Changing a minibinder against an Aeropyrum NUDIX hydrolase

The binder covers a highly charged surface of this Aeropyrum NUDIX hydrolase, spanning a helix, strand residues and several loops. All structures and binding outcomes here are computational predictions, not measurements.

Target sequence: MPRHRRTPVVRARCIIEREDGRLLVQWDPKKEAYVFPGGRVEYSESIPLCLVREMKEEAGIIVEPDKLLYIVEVLETDQPFHEILFYFTCNYKGNPRSRSKFVQLEWRRPEEFIEKLWPRSLAEVLAKQGKHAKPYYLVIVNGRITFIKSL

Starting binder, a 71-residue minibinder: MMTLREFLERVLGNPYMPEVLDYLDDKYGIDFDADVDDYSEEERREIAARARKISNRLLRRNGLPPIFPEN

Predicted starting complex, target first:
Amino acid sequence: MPRHRRTPVVRARCIIEREDGRLLVQWDPKKEAYVFPGGRVEYSESIPLCLVREMKEEAGIIVEPDKLLYIVEVLETDQPFHEILFYFTCNYKGNPRSRSKFVQLEWRRPEEFIEKLWPRSLAEVLAKQGKHAKPYYLVIVNGRITFIKSL
Amino acid sequence: MMTLREFLERVLGNPYMPEVLDYLDDKYGIDFDADVDDYSEEERREIAARARKISNRLLRRNGLPPIFPEN
Repeated sequence: MPRHRRTPVVRARCIIEREDGRLLVQWDPKKEAYVFPGGRVEYSESIPLCLVREMKEEAGIIVEPDKLLYIVEVLETDQPFHEILFYFTCNYKGNPRSRSKFVQLEWRRPEEFIEKLWPRSLAEVLAKQGKHAKPYYLVIVNGRITFIKSL
Repeated sequence: MMTLREFLERVLGNPYMPEVLDYLDDKYGIDFDADVDDYSEEERREIAARARKISNRLLRRNGLPPIFPEN
């Protein structure tokens, strides 16, 4: 008998900026899009610890989560997809490098990736933010923002 | 034809394999229903090594001793 669990996935993402203004992004071949690096929060693991674990595993760096910039819920009504994503700005030590053949980490300027950032609706918010980004909570349903509130 | 799923189940079957494969698909975009021969031997070893680490992590978090080598 298959075990089916339909619960939201909690996911943590790092926004890391290099001194030249490039951000660390990851190409996701399934989404055909860029995402900020991070991963799925595991049972018994806090979101900041998830970021520390994921960035050490995949990029070989030590991160310190700093500001919670976005909380984003993404839902789809025609397939089982529900994720709650926490985006932190992160300080880091070390030189990020892809530590597997399956993860492509890149330093990119916002104009180089923003058109292909997932979720698309978050990219629209992020594109309007400067160096003094305001924090937001967003709900995205079927690719559209249905609720947005400053934090 | 052997799928990558069938290959991994043979080499490291454990009670958490459904969760491990779901995690690897989510994190790396691995198609476990693909022919195992679509992956190089090096790629298969890397996938198996990560599957062992994730399996041990899930075992520990559920109060069980790890069972796979991680090196």

Swaps always name binder residues. Each design is made from and compared with the running best, initially the starting binder.

The first design is p.Glu19Asp + p.Glu43Tyr + p.Arg61Phe. Glu19 grazes target Arg40, Glu43 packs against target Phe102, and Arg61 forms salt bridges with target Glu42 and Glu45. This binder is predicted to underperform the running best. It has no reliable pose, perhaps because phenylalanine cannot pair with those glutamates.

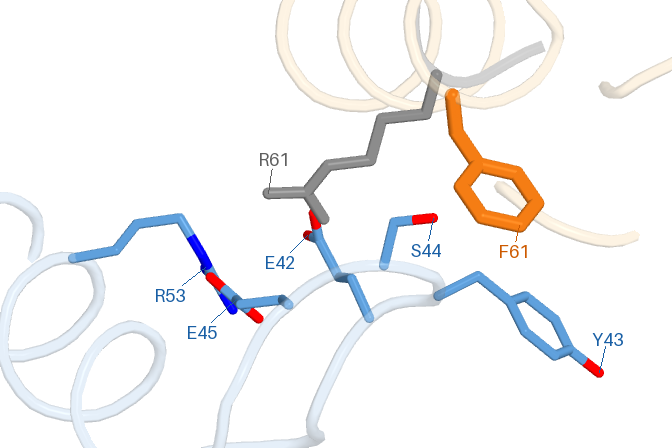
The p.Arg61Phe swap near target Glu42 and Glu45, with the old side chain gray, the new one orange and target residues blue. Each close-up shows one of several predicted models, with close polar atoms joined by dashes; some don't hold up in repeat predictions, and the text doesn't count them.

In p.Asp26Ala + p.Gly29Ser + p.Glu46Asp, the original Asp26 pairs with target Arg11, Gly29 brushes target Lys30, and Glu46 lies along target residues 100 to 102. These swaps are expected to lower binding. Docking becomes uncertain; alanine loses the charge, and aspartate may fall short of the loop.

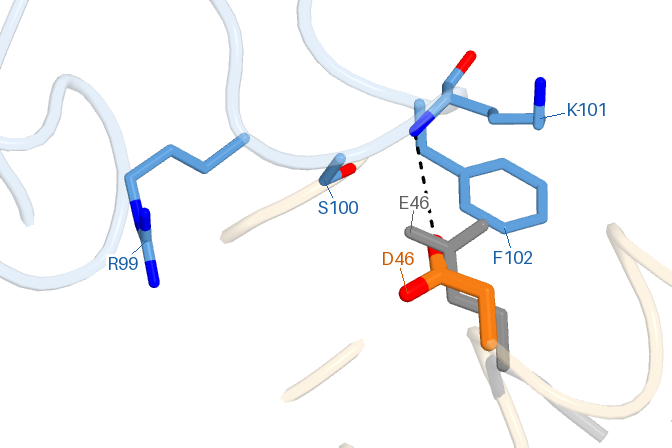
The p.Glu46Asp swap beside target Ser100, Lys101 and Phe102.

Next comes p.Tyr23Phe + p.Glu42Gln + p.Arg57Tyr. Tyr23 hydrogen-bonds to target Arg53 and Glu54, binder Glu42 pairs with target Lys101, and Arg57 bridges target Glu42 and Glu57. Predicted binding is weaker. No clear placement emerges, possibly because a hydroxyl and two charges disappear together.

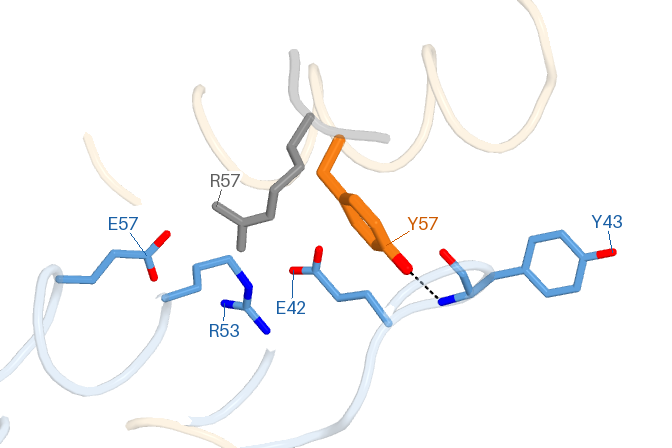
The p.Arg57Tyr swap near target Glu42, Arg53 and Glu57.

With p.Tyr23Asn + p.Lys27Ser + p.Ile47Glu, Tyr23 changes alongside Lys27, which pairs with target Glu54, Glu57 and Glu58, and Ile47, which rests on target Phe102. This design underperforms in the prediction. Its pose is unresolved; serine cannot replace lysine's charge, and glutamate probably suits an aromatic neighbour poorly.

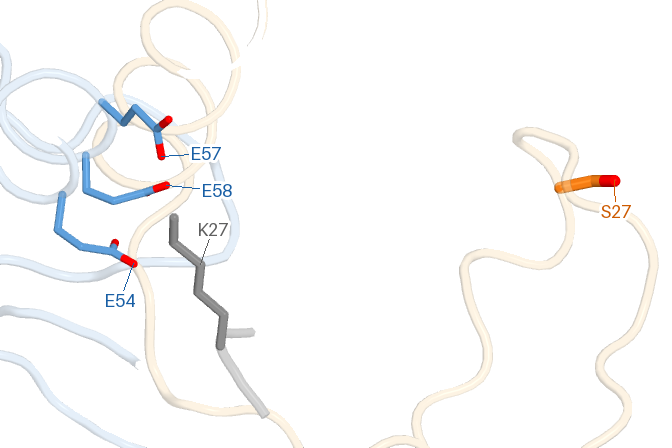
The p.Lys27Ser swap, overlaid on the earlier pose, with target Glu54, Glu57 and Glu58.

The design p.Lys27Arg + p.Glu42Leu alters that same lysine and the partner of target Lys101. It is predicted to trail the running best and finds no dependable pose. Arginine keeps the charge, so its bulk or the salt bridge forfeited by leucine could be responsible.

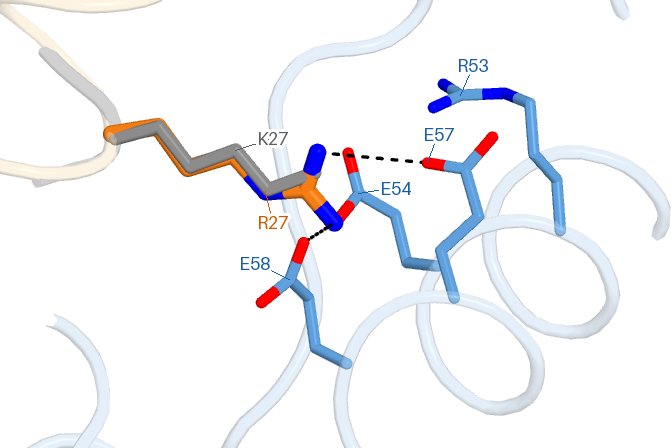
The p.Lys27Arg swap near target Arg53, Glu54, Glu57 and Glu58.

In p.Glu19Gly + p.Asp26Thr + p.Arg50Glu, the light contact with target Arg40 and the bridge to target Arg11 are changed along with Arg50, which pairs with target Glu58 and hydrogen-bonds to the target Arg99 backbone. Binding is expected to drop. The placement is uncertain, but reversing a charge beside target Glu58 plausibly causes repulsion.

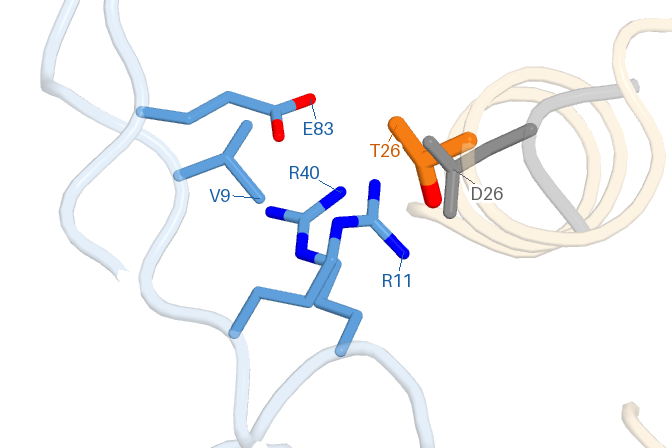
The p.Asp26Thr swap near target Arg11, Arg40 and Glu83.

Next is p.Tyr28Phe + p.Arg52Met. Tyr28 hydrogen-bonds to target Glu58 and packs against it and target Phe102 and Val103; Arg52 has no steady contact. Predicted binding is stronger, and both swaps carry forward. Phe28 loses the hydrogen bond but keeps the packing and adds target Ser100, to which Glu46 now hydrogen-bonds. Lys27 lets go of target Glu57. The ring may matter more than its hydroxyl, though neither swap is tested alone.

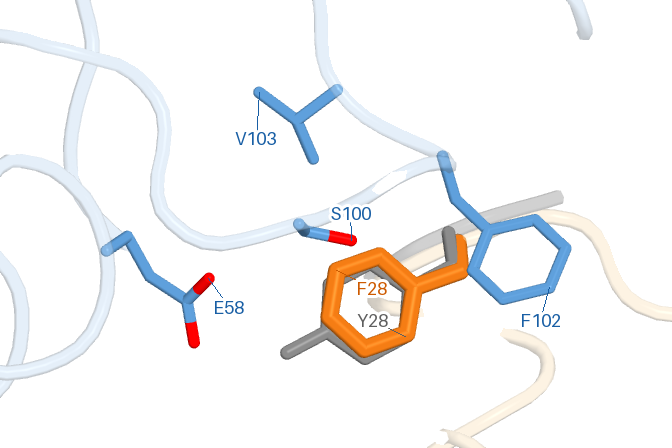
The p.Tyr28Phe swap among target Glu58, Ser100, Phe102 and Val103.

The design p.Asp26Trp + p.Glu46Tyr + p.Arg57His + p.Arg61His replaces the acids facing target Arg11 and Ser100, and both arginines paired with target Glu42. It falls far below the running best in the prediction. No credible pose remains, probably because rings substitute poorly for this many charged contacts.

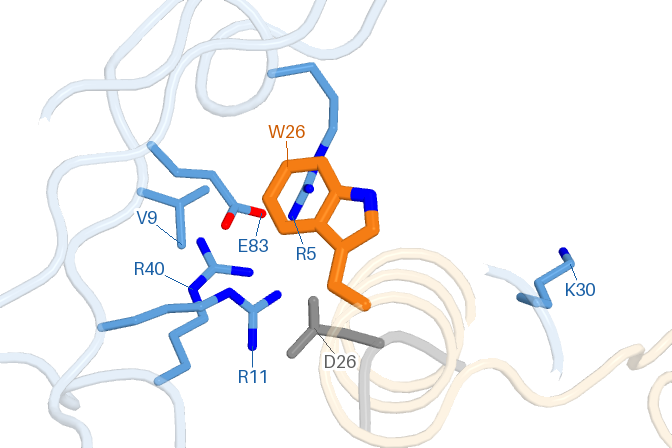
The p.Asp26Trp swap near target Arg11, Lys30, Arg40 and Glu83.

In p.Asp25Asn + p.Glu43Ile + p.Glu46Arg + p.Arg57Phe, the outgoing residues respectively touch target Lys30, Phe102, the loop around Lys101, and Glu42 and Glu57. This binder is predicted to underperform by a wide margin. Docking is unresolved; salt bridges are forfeited, and Arg46 could repel target Lys101.

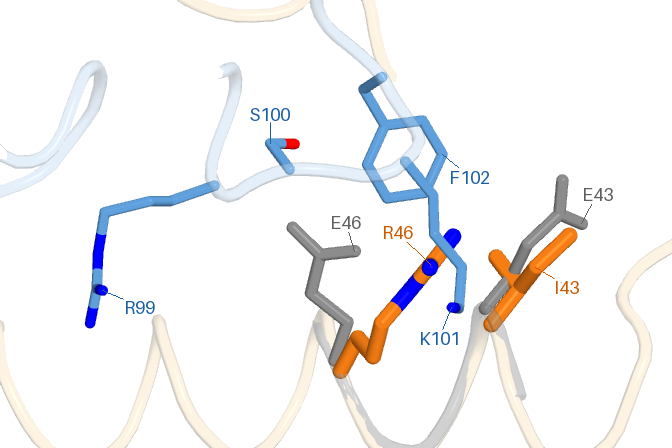
The p.Glu46Arg and p.Glu43Ile swaps, overlaid on the earlier pose, beside target Ser100, Lys101 and Phe102.

Then comes p.Phe28Tyr + p.Leu59Arg + p.Asn62Gln. Phe28 sits against target Glu58, Ser100, Phe102 and Val103, while the other two lack steady contacts. These swaps are expected to raise binding and are kept. Tyr28 regains its hydrogen bond, Gln62 grazes target Met1, and Arg59 has no steady partner. Asp26 gains a bridge to target Arg40 and Leu58 packs on target Glu42, though Tyr23 and Glu46 each lose a hydrogen bond. With both rings appearing in improved designs, position 28 seems to accept either.

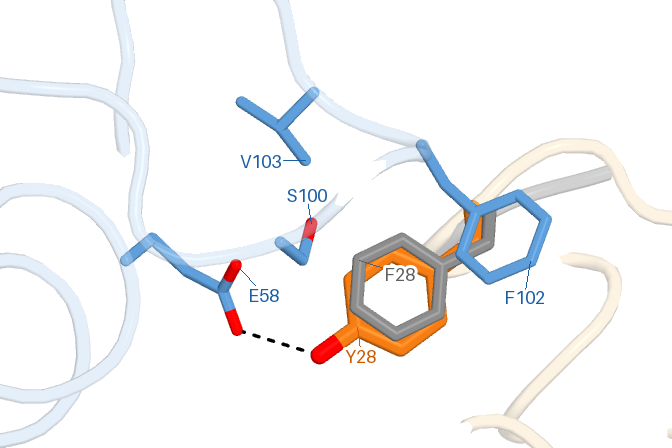
The p.Phe28Tyr swap among target Glu58, Ser100, Phe102 and Val103.

The design p.Tyr23Arg + p.Asp26Met + p.Ile47Val + p.Leu58His changes four contacts. Tyr23 touches target Arg40 and Glu42, Asp26 bridges target Arg11 and Arg40, Ile47 meets target Phe102, and Leu58 meets target Glu42. Predicted binding is far weaker. The pose is too uncertain to single out a swap, though losing the acid at 26 is a plausible cost.

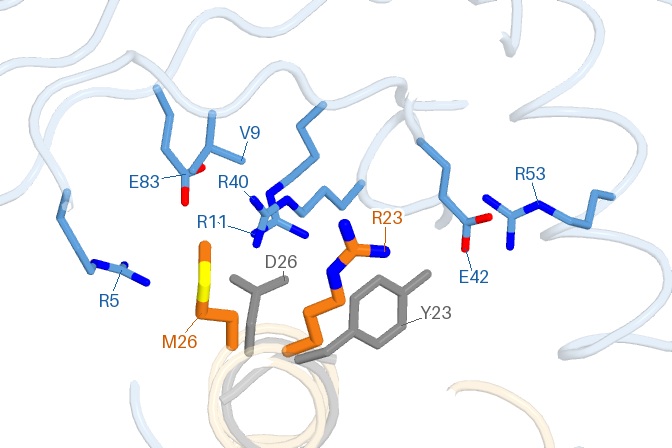
The p.Tyr23Arg and p.Asp26Met swaps near target Arg11, Arg40 and Glu42.

With p.Asp26Ser + p.Arg50Phe, the residues replaced bridge target Arg11 and Arg40, and target Glu58, respectively. This design underperforms in the prediction. Ser26 hydrogen-bonds to target Arg11, Phe50 packs against target Phe102, and Lys27 stops packing on target Glu58. These neutral contacts apparently fail to repay the lost salt bridges.

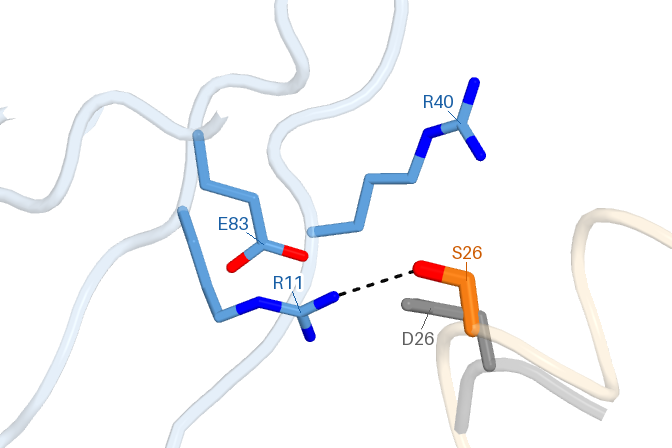
The p.Asp26Ser swap near target Arg11, Arg40 and Glu83.

Next is p.Glu42Asp + p.Ala51Phe. Binder Glu42 packs and pairs with target Lys101; Ala51 has no steady contact. This binder is predicted to outperform the running best and replaces it. Asp42 keeps only the packing, and Phe51 has no lasting partner. Tyr39 now reaches target Phe102 and Glu46 again hydrogen-bonds to target Ser100, so the benefit may be indirect.

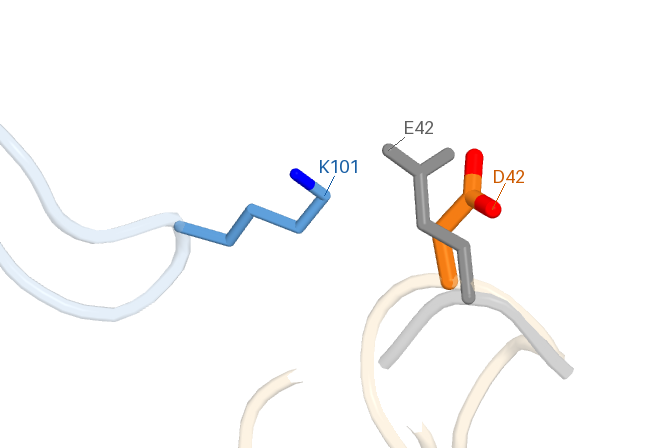
The p.Glu42Asp swap beside target Lys101.

In p.Asp26Ser + p.Gln62Asn, the original Asp26 pairs with target Arg11 and Gln62 brushes target Tyr43. The swaps are expected to lower binding. Asn62 keeps that faint contact, while Ser26 offers target Arg11 only a hydrogen bond. The missing charge is the likelier cause, consistent with every replacement of Asp26 so far.

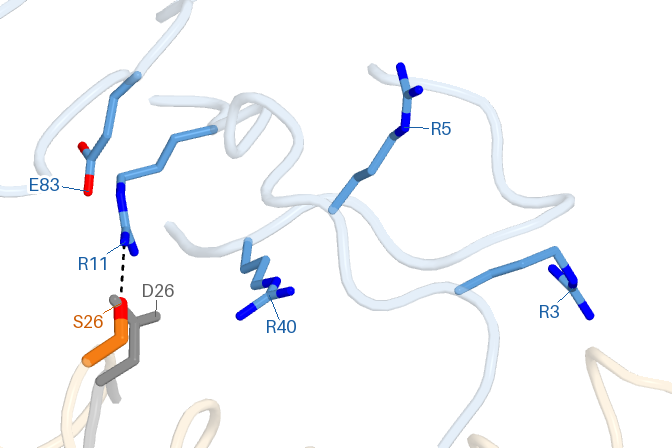
The p.Asp26Ser swap near target Arg11, Arg40 and Glu83.

In p.Phe7Tyr + p.Tyr23Arg + p.Ile54Val + p.Leu64Glu, only Tyr23 starts with steady contacts, to target Arg40, Glu42 and Arg53. Predicted binding is stronger, and all four swaps carry forward. Arg23 packs against target Arg40 despite their like charges and hydrogen-bonds to the target Val41 backbone; the others still lack steady partners. Tyr28 adds target Ser100 as Glu46 loses its bond there. The backbone bond may help, but Arg23 also appeared in a much poorer design, so context seems to matter.

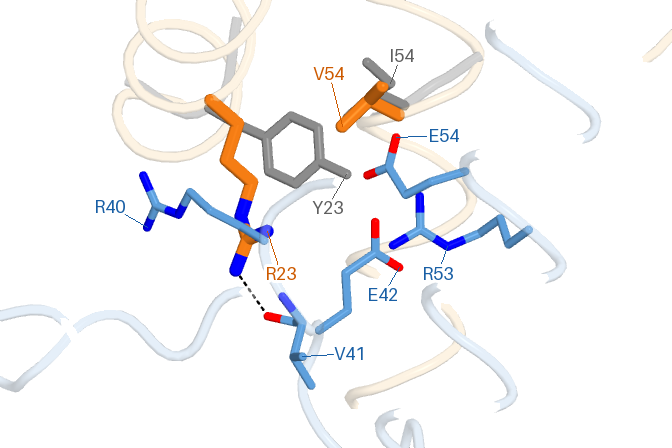
The p.Tyr23Arg and p.Ile54Val swaps near target Arg40, Val41 and Glu42.

The design p.Tyr16Asp + p.Asp42Glu + p.Arg61Phe changes light contacts with target Met1 and Lys101, plus the bridges to target Glu42 and Glu45. It falls far short of the running best in the prediction. Asp16 loses contact, while binder Glu42 regains its bridge to target Lys101. Arg23 trades its backbone bond for a bridge to target Glu42. Phe61 packs against both target glutamates and its backbone hydrogen-bonds to target Ser44, but its lack of charge probably costs more, as the first design also suggests.

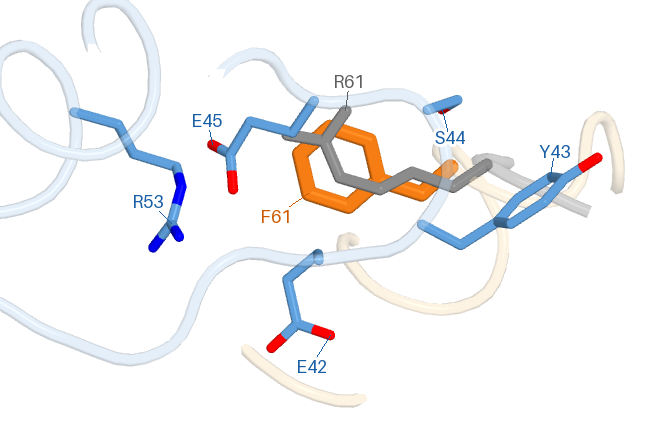
The p.Arg61Phe swap near target Glu42, Ser44 and Glu45.

The overall best carries p.Phe7Tyr + p.Tyr23Arg + p.Glu42Asp + p.Ala51Phe + p.Arg52Met + p.Ile54Val + p.Leu59Arg + p.Asn62Gln + p.Leu64Glu. It is predicted to bind far better than the start, with a confidently modelled interface.

Final sequence: MMTLREYLERVLGNPYMPEVLDRLDDKYGIDFDADVDDYSEDERREIAARFMKVSNRLRRRQGEPPIFPEN

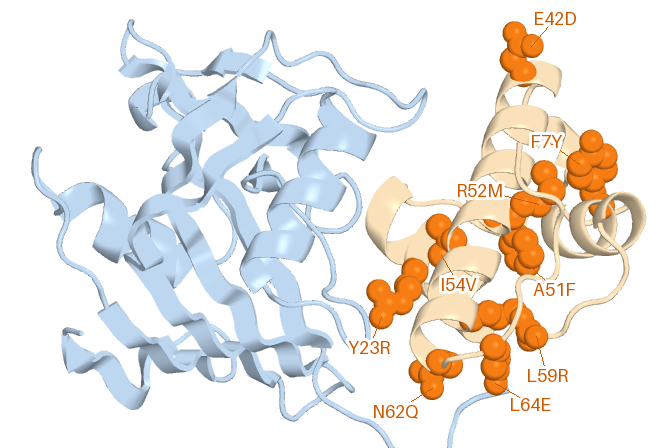
The final complex, with the target pale blue, the binder pale orange and side chains that differ from the start as orange spheres.

The predictions favor matching this target's charges patch by patch. Binder acids at 22, 25 and 26 meet target Arg40, Lys30 and Arg11, respectively, and Glu46 lies against target Lys101. Binder Lys27 and Arg50 pair with target Glu54 and Glu58, while Arg57 and Arg61 serve target Glu42, Glu45 and Glu57. Around target Phe102, they favor an aromatic ring at 28, supported by Tyr39, Glu43 and Ile47. Position 23 can take an arginine that reaches the target backbone.

They disfavor neutralizing Asp26, reversing the charge at 46 or 50, and replacing Arg50, Arg57 or Arg61 with rings. Since swaps always come in groups, these single-position lessons remain inferences. Every predicted gain preserves those charged residues and includes swaps outside the steady interface, whose contribution the contacts do not explain.